# An antibody interface on a bacterial PC4-domain protein

The target is a bacterial protein containing a transcriptional coactivator p15 (PC4) C-terminal domain. The site is one face of a helix, together with nearby strand and loop residues. The binder is an antibody Fv.

Target sequence: MANNKPTETLRDGSLKATIWKNDGEKGPFFSVSLTRIYTDAAGNYHDSDSFSGSELLRIAHLASRAYDRIADLRQAEANRPA

Starting Fv: VH: QVQLVQSGAEVKKPGSSVKVSCKASGGRFRKLPISWVRQAPGQGLEWMGWISPLLGLTNYAQKFQGRVIITADESSNTAYMELNSLKSEDTAVYYCAKIVFEEDSETDRVNVIGFDIWGQGTMVTVSS VL: DIVLTQTPLSLPVSLGDQASISCRSSQSLVDDDGNIDLHWYLQKPGQSPKLLIYKVSNRFSGVPDRFSGSGSGTDFTLKISRVEAEDLGVYFCSQLDDELGFTFGAGTKLELK

Computed backbone of the complex, before any changes:
């Protein structure tokens, strides 16, 4: 798996939205990873893509924030000097 | 300011289905998680489920799982709740409601605080 | 399974009285982050419910300061310091549960004697 450096991370407690800028054939595009951080019994942190019912509502809100942020990032890319 | 306007009252026979609409205005529909709550005559409130139009993600109360379908149409800014296999016990006023979040600038947490904006309600009567 | 039990189911008052409404949860409502998602609504006759208090004690926008909420764990109280005619109606407590979603108490009807 090849990763670009994440452009930005949005947080809501243990929930996070990671925004990635990717190189595409038609120019750059943005994608989002939605995850939950948890701590196991040994104290180690992990990422999960499983969410409880109330976490799903918060994920929906976090996704809305990422959507707005990506709109801003796309506009900034469109305005870049050639 | 967000407003929710629902479709009109309906009378249905047992075994049929009903589909109630909830049209949103004054906000960005894609970003509005919409919940459905019903109230039988003289009874309390009963949550049915919610939808995120942005993610197309739904969550249904266990009682209604398998009978309720909640959808959203972004082109018309309208959410829908369809309840199948109607029984007389389904006679109720059905409300759509906007879910409201509190973003706390002093913590890194966002809280779900309930429903701030409700539609006017749609009376659905199920009778022989 | 979380059950919210409201008492009393009917509360007759005179205008100007202090009123107190109880909501008891079958389980602690404190989540892993220490939040308590216990809220209060008022439904006036012929109207949709309206949010009054969120997260136990926070008044929603436009709610008069005669309304106050308190409690912790499993026991919660809504108080009205001086009842006015516009306060009459049915009060519901509600909570958000990870598995069940939103659940509501059966309601407390605040009505004139």
């Amino acid at each position: 798996m090849a990763n670009n450096k994440p452009t930005e991370t949005l947080r809501d407690g243990s929930l996070k939205a990671t925004i990635w800028k990717n190189d595409g054939e038609k120019g750059p595009f943005f994608s989002v990873s939605l995850t939950r951080i948890y701590t196991d019994a040994a104290g180690n942190y992990h990422d999960s893509d499983s969410f409880s019912g109330s976490e799903l509502l918060r994920i929906a809100h976090l996704a809305s924030r990422a959507y707005d942020r990506i709109a801003d990032l796309r506009q900034a890319e469109a305005n870049r000097p050639a | 300011q967000v407003q929710l306007v629902q479709s009109g009252a309906e009378v249905k026979k047992p075994g049929s289905s009903v589909k109630v609409s909830c049209k949103a205005s004054g906000g960005r529909f894609r970003k509005l998680p919409i919940s459905w709550v019903r109230q039988a005559p003289g009874q309390g409130l009963e949550w049915m489920g919610w939808i995120s139009p942005l993610l197309g993600l739904t969550n249904y109360a266990q009682k209604f799982q398998g009978r309720v379908i909640i959808t959203a149409d972004e082109s018309s800014n309208t959410a829908y709740m369809e309840l199948n296999s109607l029984k007389s016990e389904d006679t109720a006023v059905y409300y759509c409601a906007k879910i409201v979040f509190e973003e706390d600038s002093e913590t890194d947490r966002v809280n779900v605080i309930g429903f701030d904006i409700w539609g006017q309600g749609t009376m659905v009567t199920v009778s022989s | 399974d979380i059950v919210l039990t409201q008492t009393p189911l009917s509360l007759p008052v005179s205008l100007g009285d202090q009123a107190s409404i109880s909501c008891r949860s079958s389980q602690s409502l404190v989540d892993d982050d220490g939040n308590i998602d216990l809220h209060w609504y008022l439904q006036k006759p012929g109207q949709s419910p309206k949010l009054l208090i969120y997260k136990v004690s926070n008044r929603f926008s436009g709610v008069p300061d005669r309304f106050s909420g308190s409690g912790s764990g499993t026991d919660f109280t809504l108080k009205i310091s001086r009842v006015e005619a516009e306060d009459l109606g049915v009060y519901f407590c509600s909570q958000l549960d990870d598995e069940l979603g939103f659940t509501f108490g059966a309601g407390t009807k605040l009505e004139l004697k």

Numbering runs sequentially along each chain, without an antibody numbering scheme. On the target, the helical part of the site spans Ser54 to Ala71, with Arg11, Asp12 and Gly13 alongside.

All structures and changes in binding here are computed predictions, not measurements. Each variant is compared with its parent, the best design up to that point.

## CDR-L3 and the start of the helix

Serine in place of light-chain Asp98 is expected to leave the strength of the complex about unchanged. Serine keeps the backbone hydrogen bond to target Gly53 but gives up contact with target Ser52 and a hydrogen bond to target Ser54, so those two probably contribute little. The parent stays.

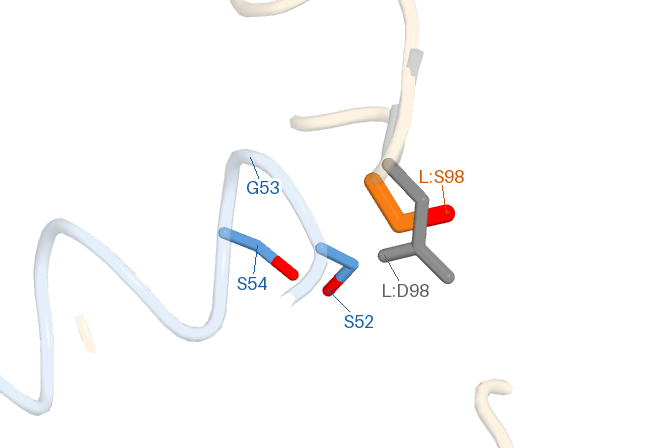
Serine in place of light-chain Asp98 beside target Ser52, Gly53 and Ser54, with the old side chain gray, the new one orange and target residues blue. These views use one predicted model apiece and draw its polar contacts as dashes; some don't hold up in repeat predictions, and the text doesn't count them.

Isoleucine in place of heavy-chain Pro33, together with threonine in place of heavy-chain Val110, seems to help predicted binding. In CDR-H1, proline makes no lasting contact, whereas isoleucine reaches target Leu57 and Ala60. In CDR-H3, threonine keeps valine's branched shape and adds a hydrogen bond to target Asp12, though a backbone bond to target Arg58 goes. Either replacement could be responsible, and both are carried forward.

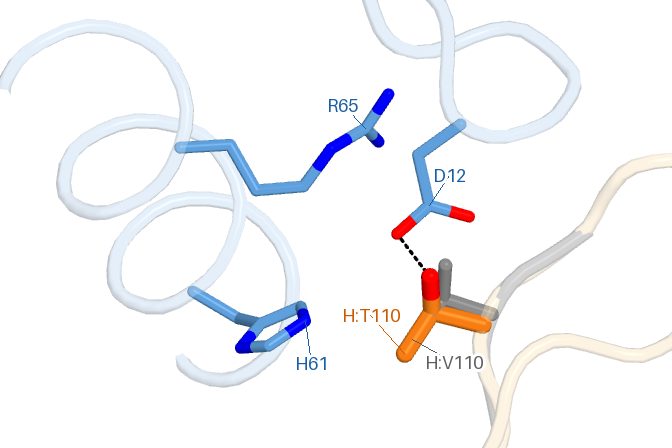
Threonine in place of heavy-chain Val110, with target Asp12, His61 and Arg65.

With tryptophan in place of light-chain Asp98, modelled binding appears enhanced. In this parent, aspartate offers only a hydrogen bond to target Ser54, while tryptophan lies against target Ser54, Leu57 and Arg58. The broader contact plausibly helps, although CDR-H1 also gains contacts along the helix, so the benefit may not be wholly local. This variant becomes the parent.

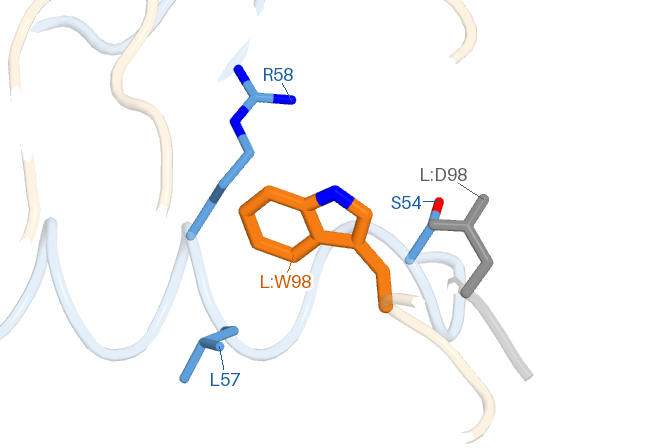
Tryptophan in place of light-chain Asp98, with target Ser54, Leu57 and Arg58 and the old binder overlaid on the new pose.

## CDR-H2 and the middle of the helix

Relative to the parent, asparagine in place of heavy-chain Ser52 makes a poorer predicted binder. Serine only grazes target Ala60, and asparagine presses against it. The space probably suits a small side chain, so serine stays.

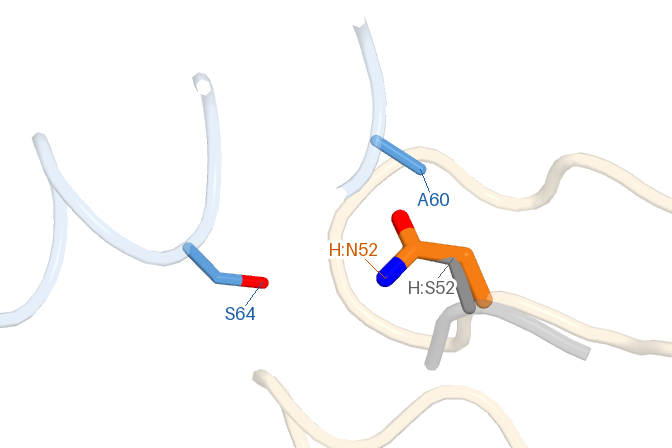
Asparagine in place of heavy-chain Ser52, with target Ala60 and Ser64.

The predicted effect of glutamate in place of heavy-chain Leu55 is that binding gets much weaker. Leucine covers a nonpolar patch formed by target Ile59, Ala60 and Ala63. The variant cannot be placed reliably on the target, so its contacts are unknown, but burying a charge on that patch would probably be costly. Leucine is retained.

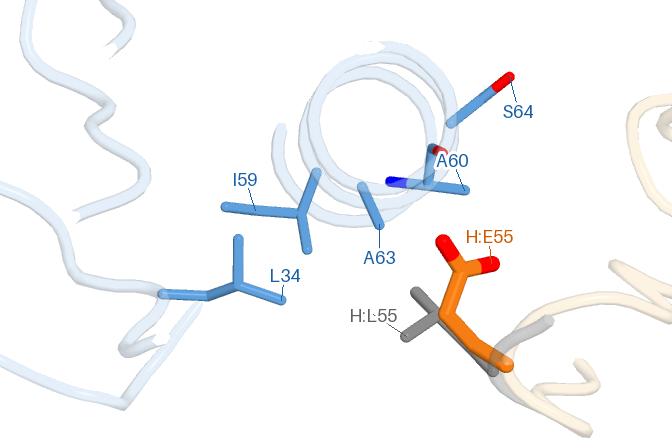
Glutamate in place of heavy-chain Leu55, with target Leu34, Ile59, Ala60, Ala63 and Ser64.

Valine in place of heavy-chain Ser52 is expected to weaken the complex greatly. Valine meets target Ala60 more fully than serine does, while CDR-H1 loses contacts with target His61, Ser64 and Tyr67. A polar and a nonpolar replacement both fare badly here, which points to bulk as the problem. The parent stands.

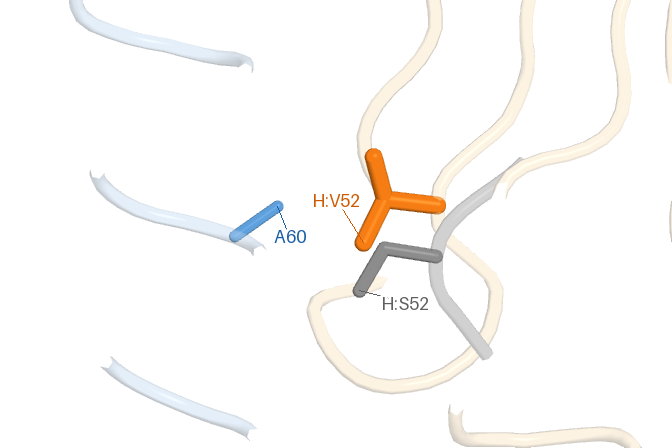
Valine in place of heavy-chain Ser52, with target Ala60.

## The CDR3 loops and CDR-H1 along the helix

Leucine in place of heavy-chain Phe101, paired with histidine in place of heavy-chain Thr110, seems to hurt predicted binding. Leucine still touches target His61 but no longer reaches target Leu57. Histidine keeps the backbone bond to target Asp12 and gains contact with target Arg65, but loses threonine's side-chain hydrogen bond. The two effects cannot be separated, and neither replacement is kept.

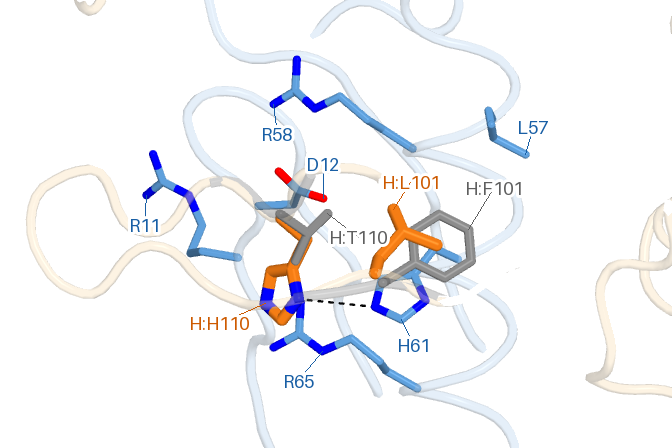
Leucine in place of heavy-chain Phe101 and histidine in place of heavy-chain Thr110, with target Asp12, Leu57, His61 and Arg65.

With glutamate in place of light-chain Trp98, modelled binding appears essentially unaffected. Glutamate touches target Ser54 but lacks tryptophan's contacts with target Leu57 and Arg58. The contacts do not explain why this costs so little. Tryptophan stays, although its ring seems dispensable.

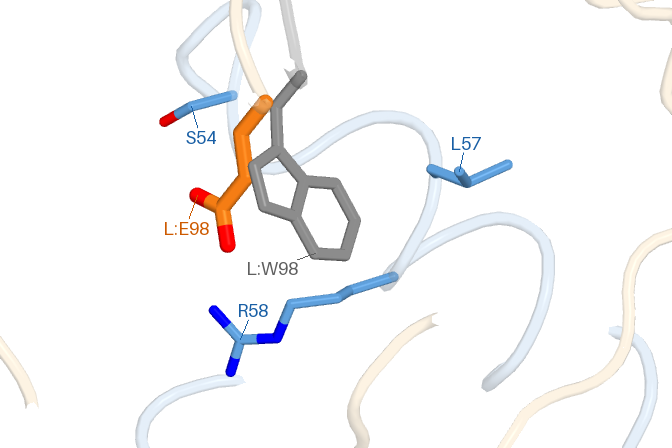
Glutamate in place of light-chain Trp98, with target Ser54, Leu57 and Arg58.

Compared with the parent, valine in place of heavy-chain Phe101 plus serine in place of light-chain Glu99 makes a far poorer predicted binder. Valine falls short of target Leu57, and other heavy-chain contacts with target Leu56, His61 and Ser64 disappear. Light-chain position 99 has no stable contact before or after. Suspicion therefore falls on the missing phenylalanine ring, though it is not tested alone. Both replacements are dropped.

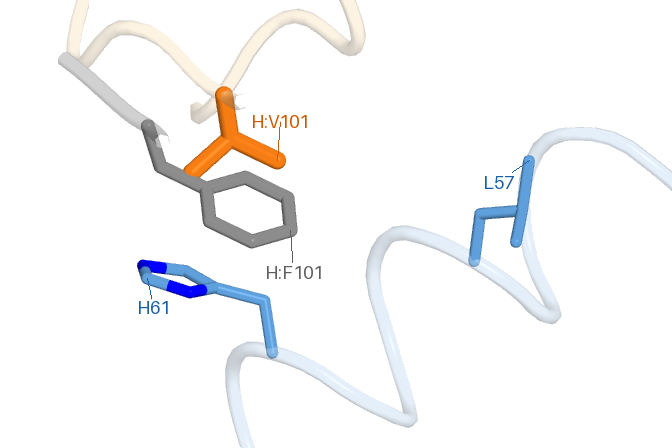
Valine in place of heavy-chain Phe101, with target Leu57 and His61.

The expected effect of leucine in place of heavy-chain Lys31 is that binding gets weaker. Leucine preserves this CDR-H1 position's contacts with target Ser64 and Tyr67, but cannot form lysine's salt bridge to target Asp68. The lost charge pair is a likely cause, and lysine stays.

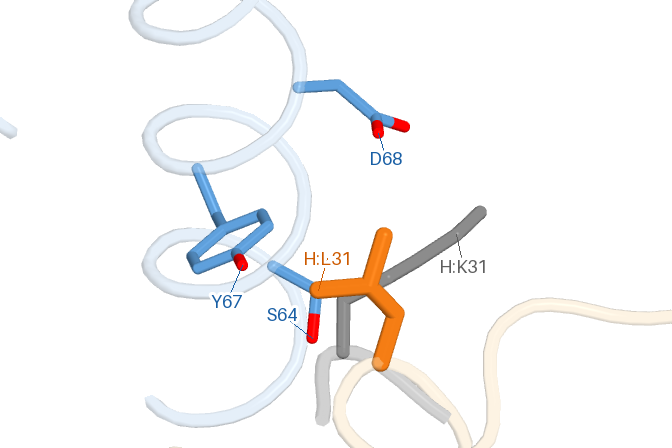
Leucine in place of heavy-chain Lys31, with target Ser64, Tyr67 and Asp68.

Leucine in place of heavy-chain Thr110 is expected to weaken the complex severely. It rests against target Asp12, Arg58 and His61, but both the backbone and side-chain hydrogen bonds to that aspartate vanish. Valine, threonine and histidine all keep the backbone bond, so leucine may unseat the loop. Threonine is retained.

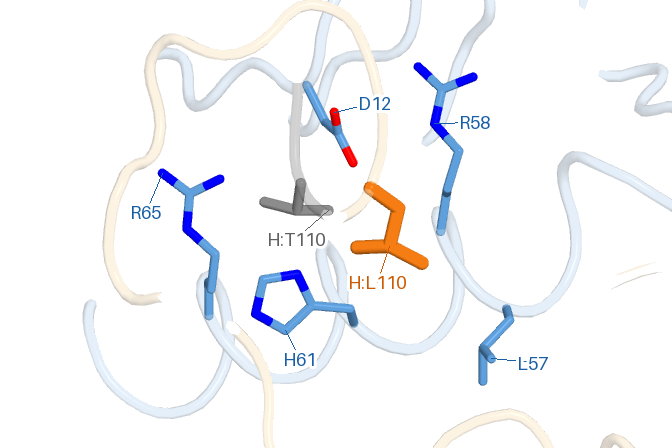
Leucine in place of heavy-chain Thr110, with target Asp12, Leu57, Arg58, His61 and Arg65.

Aspartate in place of heavy-chain Glu103 seems to help computed binding. Glutamate has no settled contact, whereas aspartate hydrogen-bonds to target His61 and lies against target Arg65. The shorter side chain presumably holds the same charge in a more useful spot. The gain comes even though heavy-chain Thr110 loses its side-chain bond to target Asp12, and this variant becomes the parent.

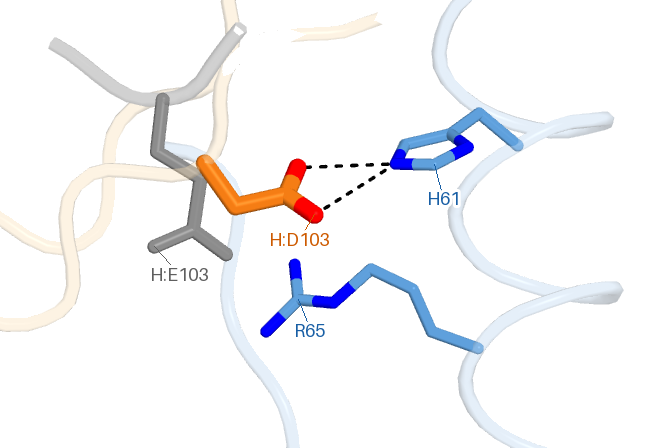
Aspartate in place of heavy-chain Glu103, with target His61 and Arg65.

## Around target Leu57

With phenylalanine in place of light-chain Leu96, predicted binding appears enhanced. In this parent, leucine makes no consistent contact, but the larger ring reaches target Leu57. It probably helps bury that nonpolar side chain, and the replacement is carried forward.

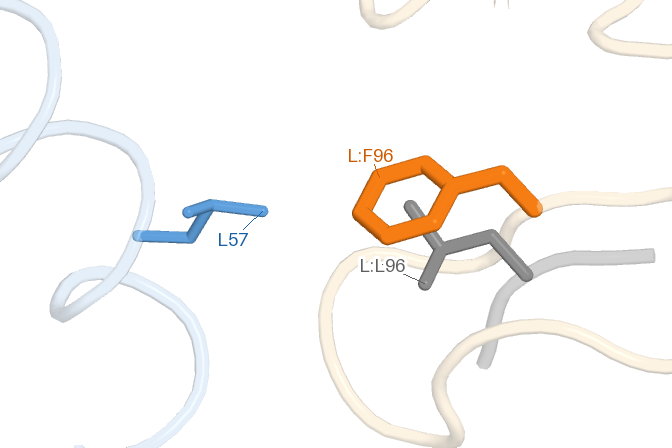
Phenylalanine in place of light-chain Leu96, with target Leu57.

Relative to the parent, alanine in place of heavy-chain Ile33 with proline in place of heavy-chain Ile99 makes a much poorer predicted binder. Both isoleucines sit against target Leu57. Alanine merely brushes it and loses target Ala60 and His61, while proline makes no lasting contact and may also distort CDR-H3. Reduced nonpolar packing is a plausible cause, though neither replacement can be singled out. Both isoleucines stay.

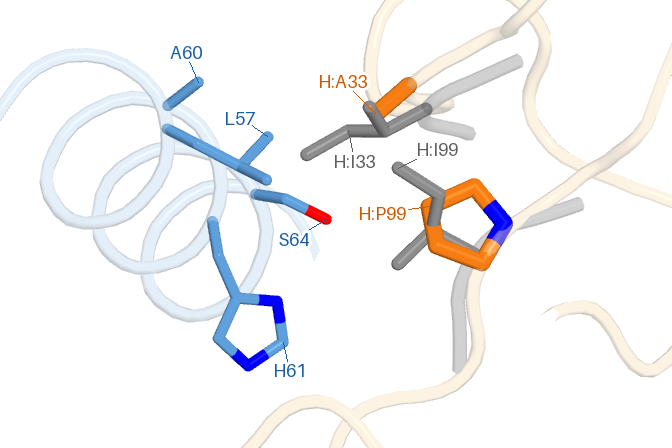
Alanine in place of heavy-chain Ile33 and proline in place of heavy-chain Ile99, with target Leu57, Ala60, His61 and Ser64.

The predicted effect of methionine in place of heavy-chain Val112 is that binding gets neither clearly stronger nor weaker. Both side chains only skim target Leu57, so the extra length seems to add little. Valine stays.

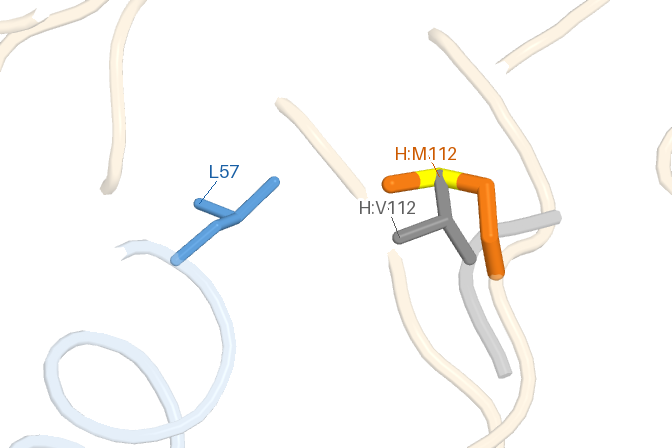
Methionine in place of heavy-chain Val112, with target Leu57.

## The strand and the polar rim

Threonine in place of heavy-chain Arg109 is expected to leave the complex about as strong as before. Either residue makes only glancing contact with target Asp12 and Gly13, which may be why removing the charge matters little. The parent is kept.

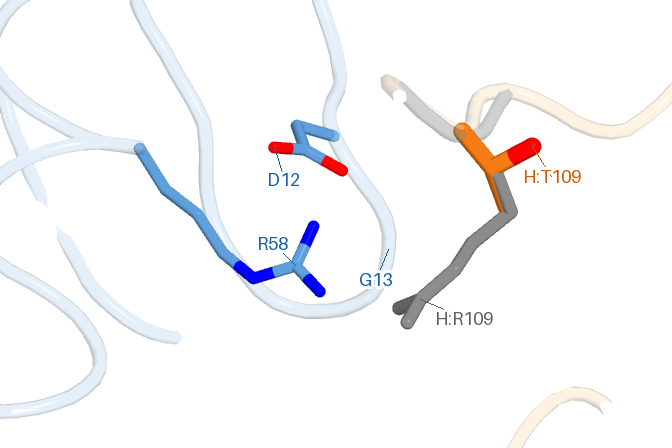
Threonine in place of heavy-chain Arg109, with target Asp12, Gly13 and Arg58.

Aspartate in place of light-chain Trp98 seems neutral for predicted binding. It gives up target Leu57, but touches target Ser54 and forms a salt bridge with target Arg58. Aspartate lacks that bridge in the earlier parent that tryptophan improves on, so the charge pair may now offset the lost packing. Tryptophan remains.

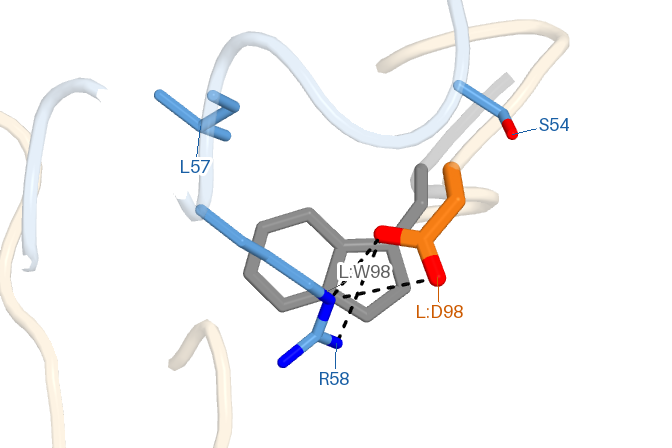
Aspartate in place of light-chain Trp98, with target Ser54, Leu57 and Arg58.

With tyrosine in place of heavy-chain Asp108, modelled binding appears largely unaffected. Contact with target Arg11 goes, but the hydrogen bond to target Gly13 survives. That bond joins two backbones, which probably explains the tolerance for such a different side chain. Aspartate stays.

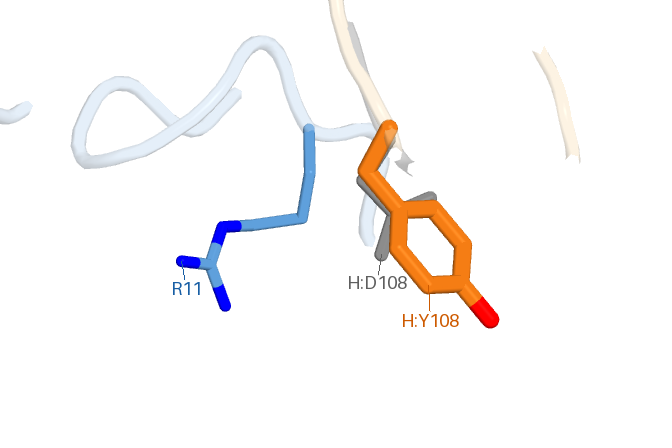
Tyrosine in place of heavy-chain Asp108, with target Arg11.

## The whole interface

The best design carries heavy-chain Ile33, Asp103 and Thr110 with light-chain Phe96 and Trp98. It is predicted to bind far better than the starting Fv, and its interface is modelled with confidence.

Final Fv: VH: QVQLVQSGAEVKKPGSSVKVSCKASGGRFRKLIISWVRQAPGQGLEWMGWISPLLGLTNYAQKFQGRVIITADESSNTAYMELNSLKSEDTAVYYCAKIVFEDDSETDRTNVIGFDIWGQGTMVTVSS VL: DIVLTQTPLSLPVSLGDQASISCRSSQSLVDDDGNIDLHWYLQKPGQSPKLLIYKVSNRFSGVPDRFSGSGSGTDFTLKISRVEAEDLGVYFCSQFDWELGFTFGAGTKLELK

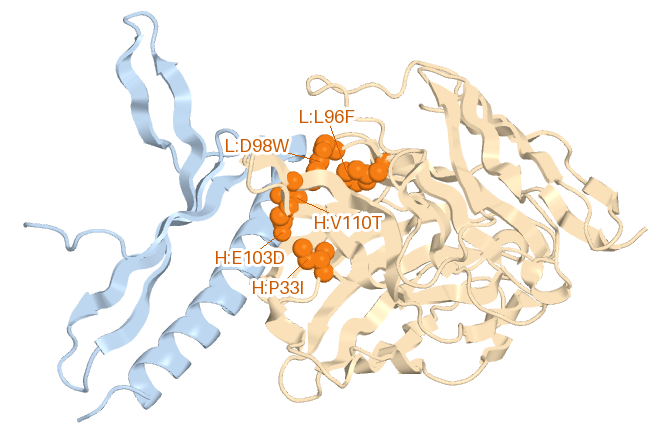
The final complex, with the target pale blue, the binder pale orange and side chains that differ from the start as orange spheres.

The predictions favor a nonpolar enclosure around target Leu57, built from heavy-chain Ile33, Trp50, Ile99 and Phe101 and light-chain Phe96. Beside it, they favor hydrophobic heavy-chain Leu55 over target Ile59, Ala60 and Ala63, and a small serine at heavy-chain position 52.

Around that core, they favor well-placed polar partners: heavy-chain Lys31 for target Asp68, heavy-chain Asp103 for target His61 and Arg65, and a residue such as threonine at heavy-chain position 110 that preserves the backbone bond to target Asp12. Light-chain position 98 accepts tryptophan or an acidic residue in the later parents, and heavy-chain positions 108, 109 and 112 each tolerate the one replacement tried.

The changes to avoid, on these predictions, are shrinking the side chains around target Leu57, putting an acidic residue at heavy-chain position 55, crowding heavy-chain position 52, and removing heavy-chain Lys31's salt bridge or the backbone bond to target Asp12.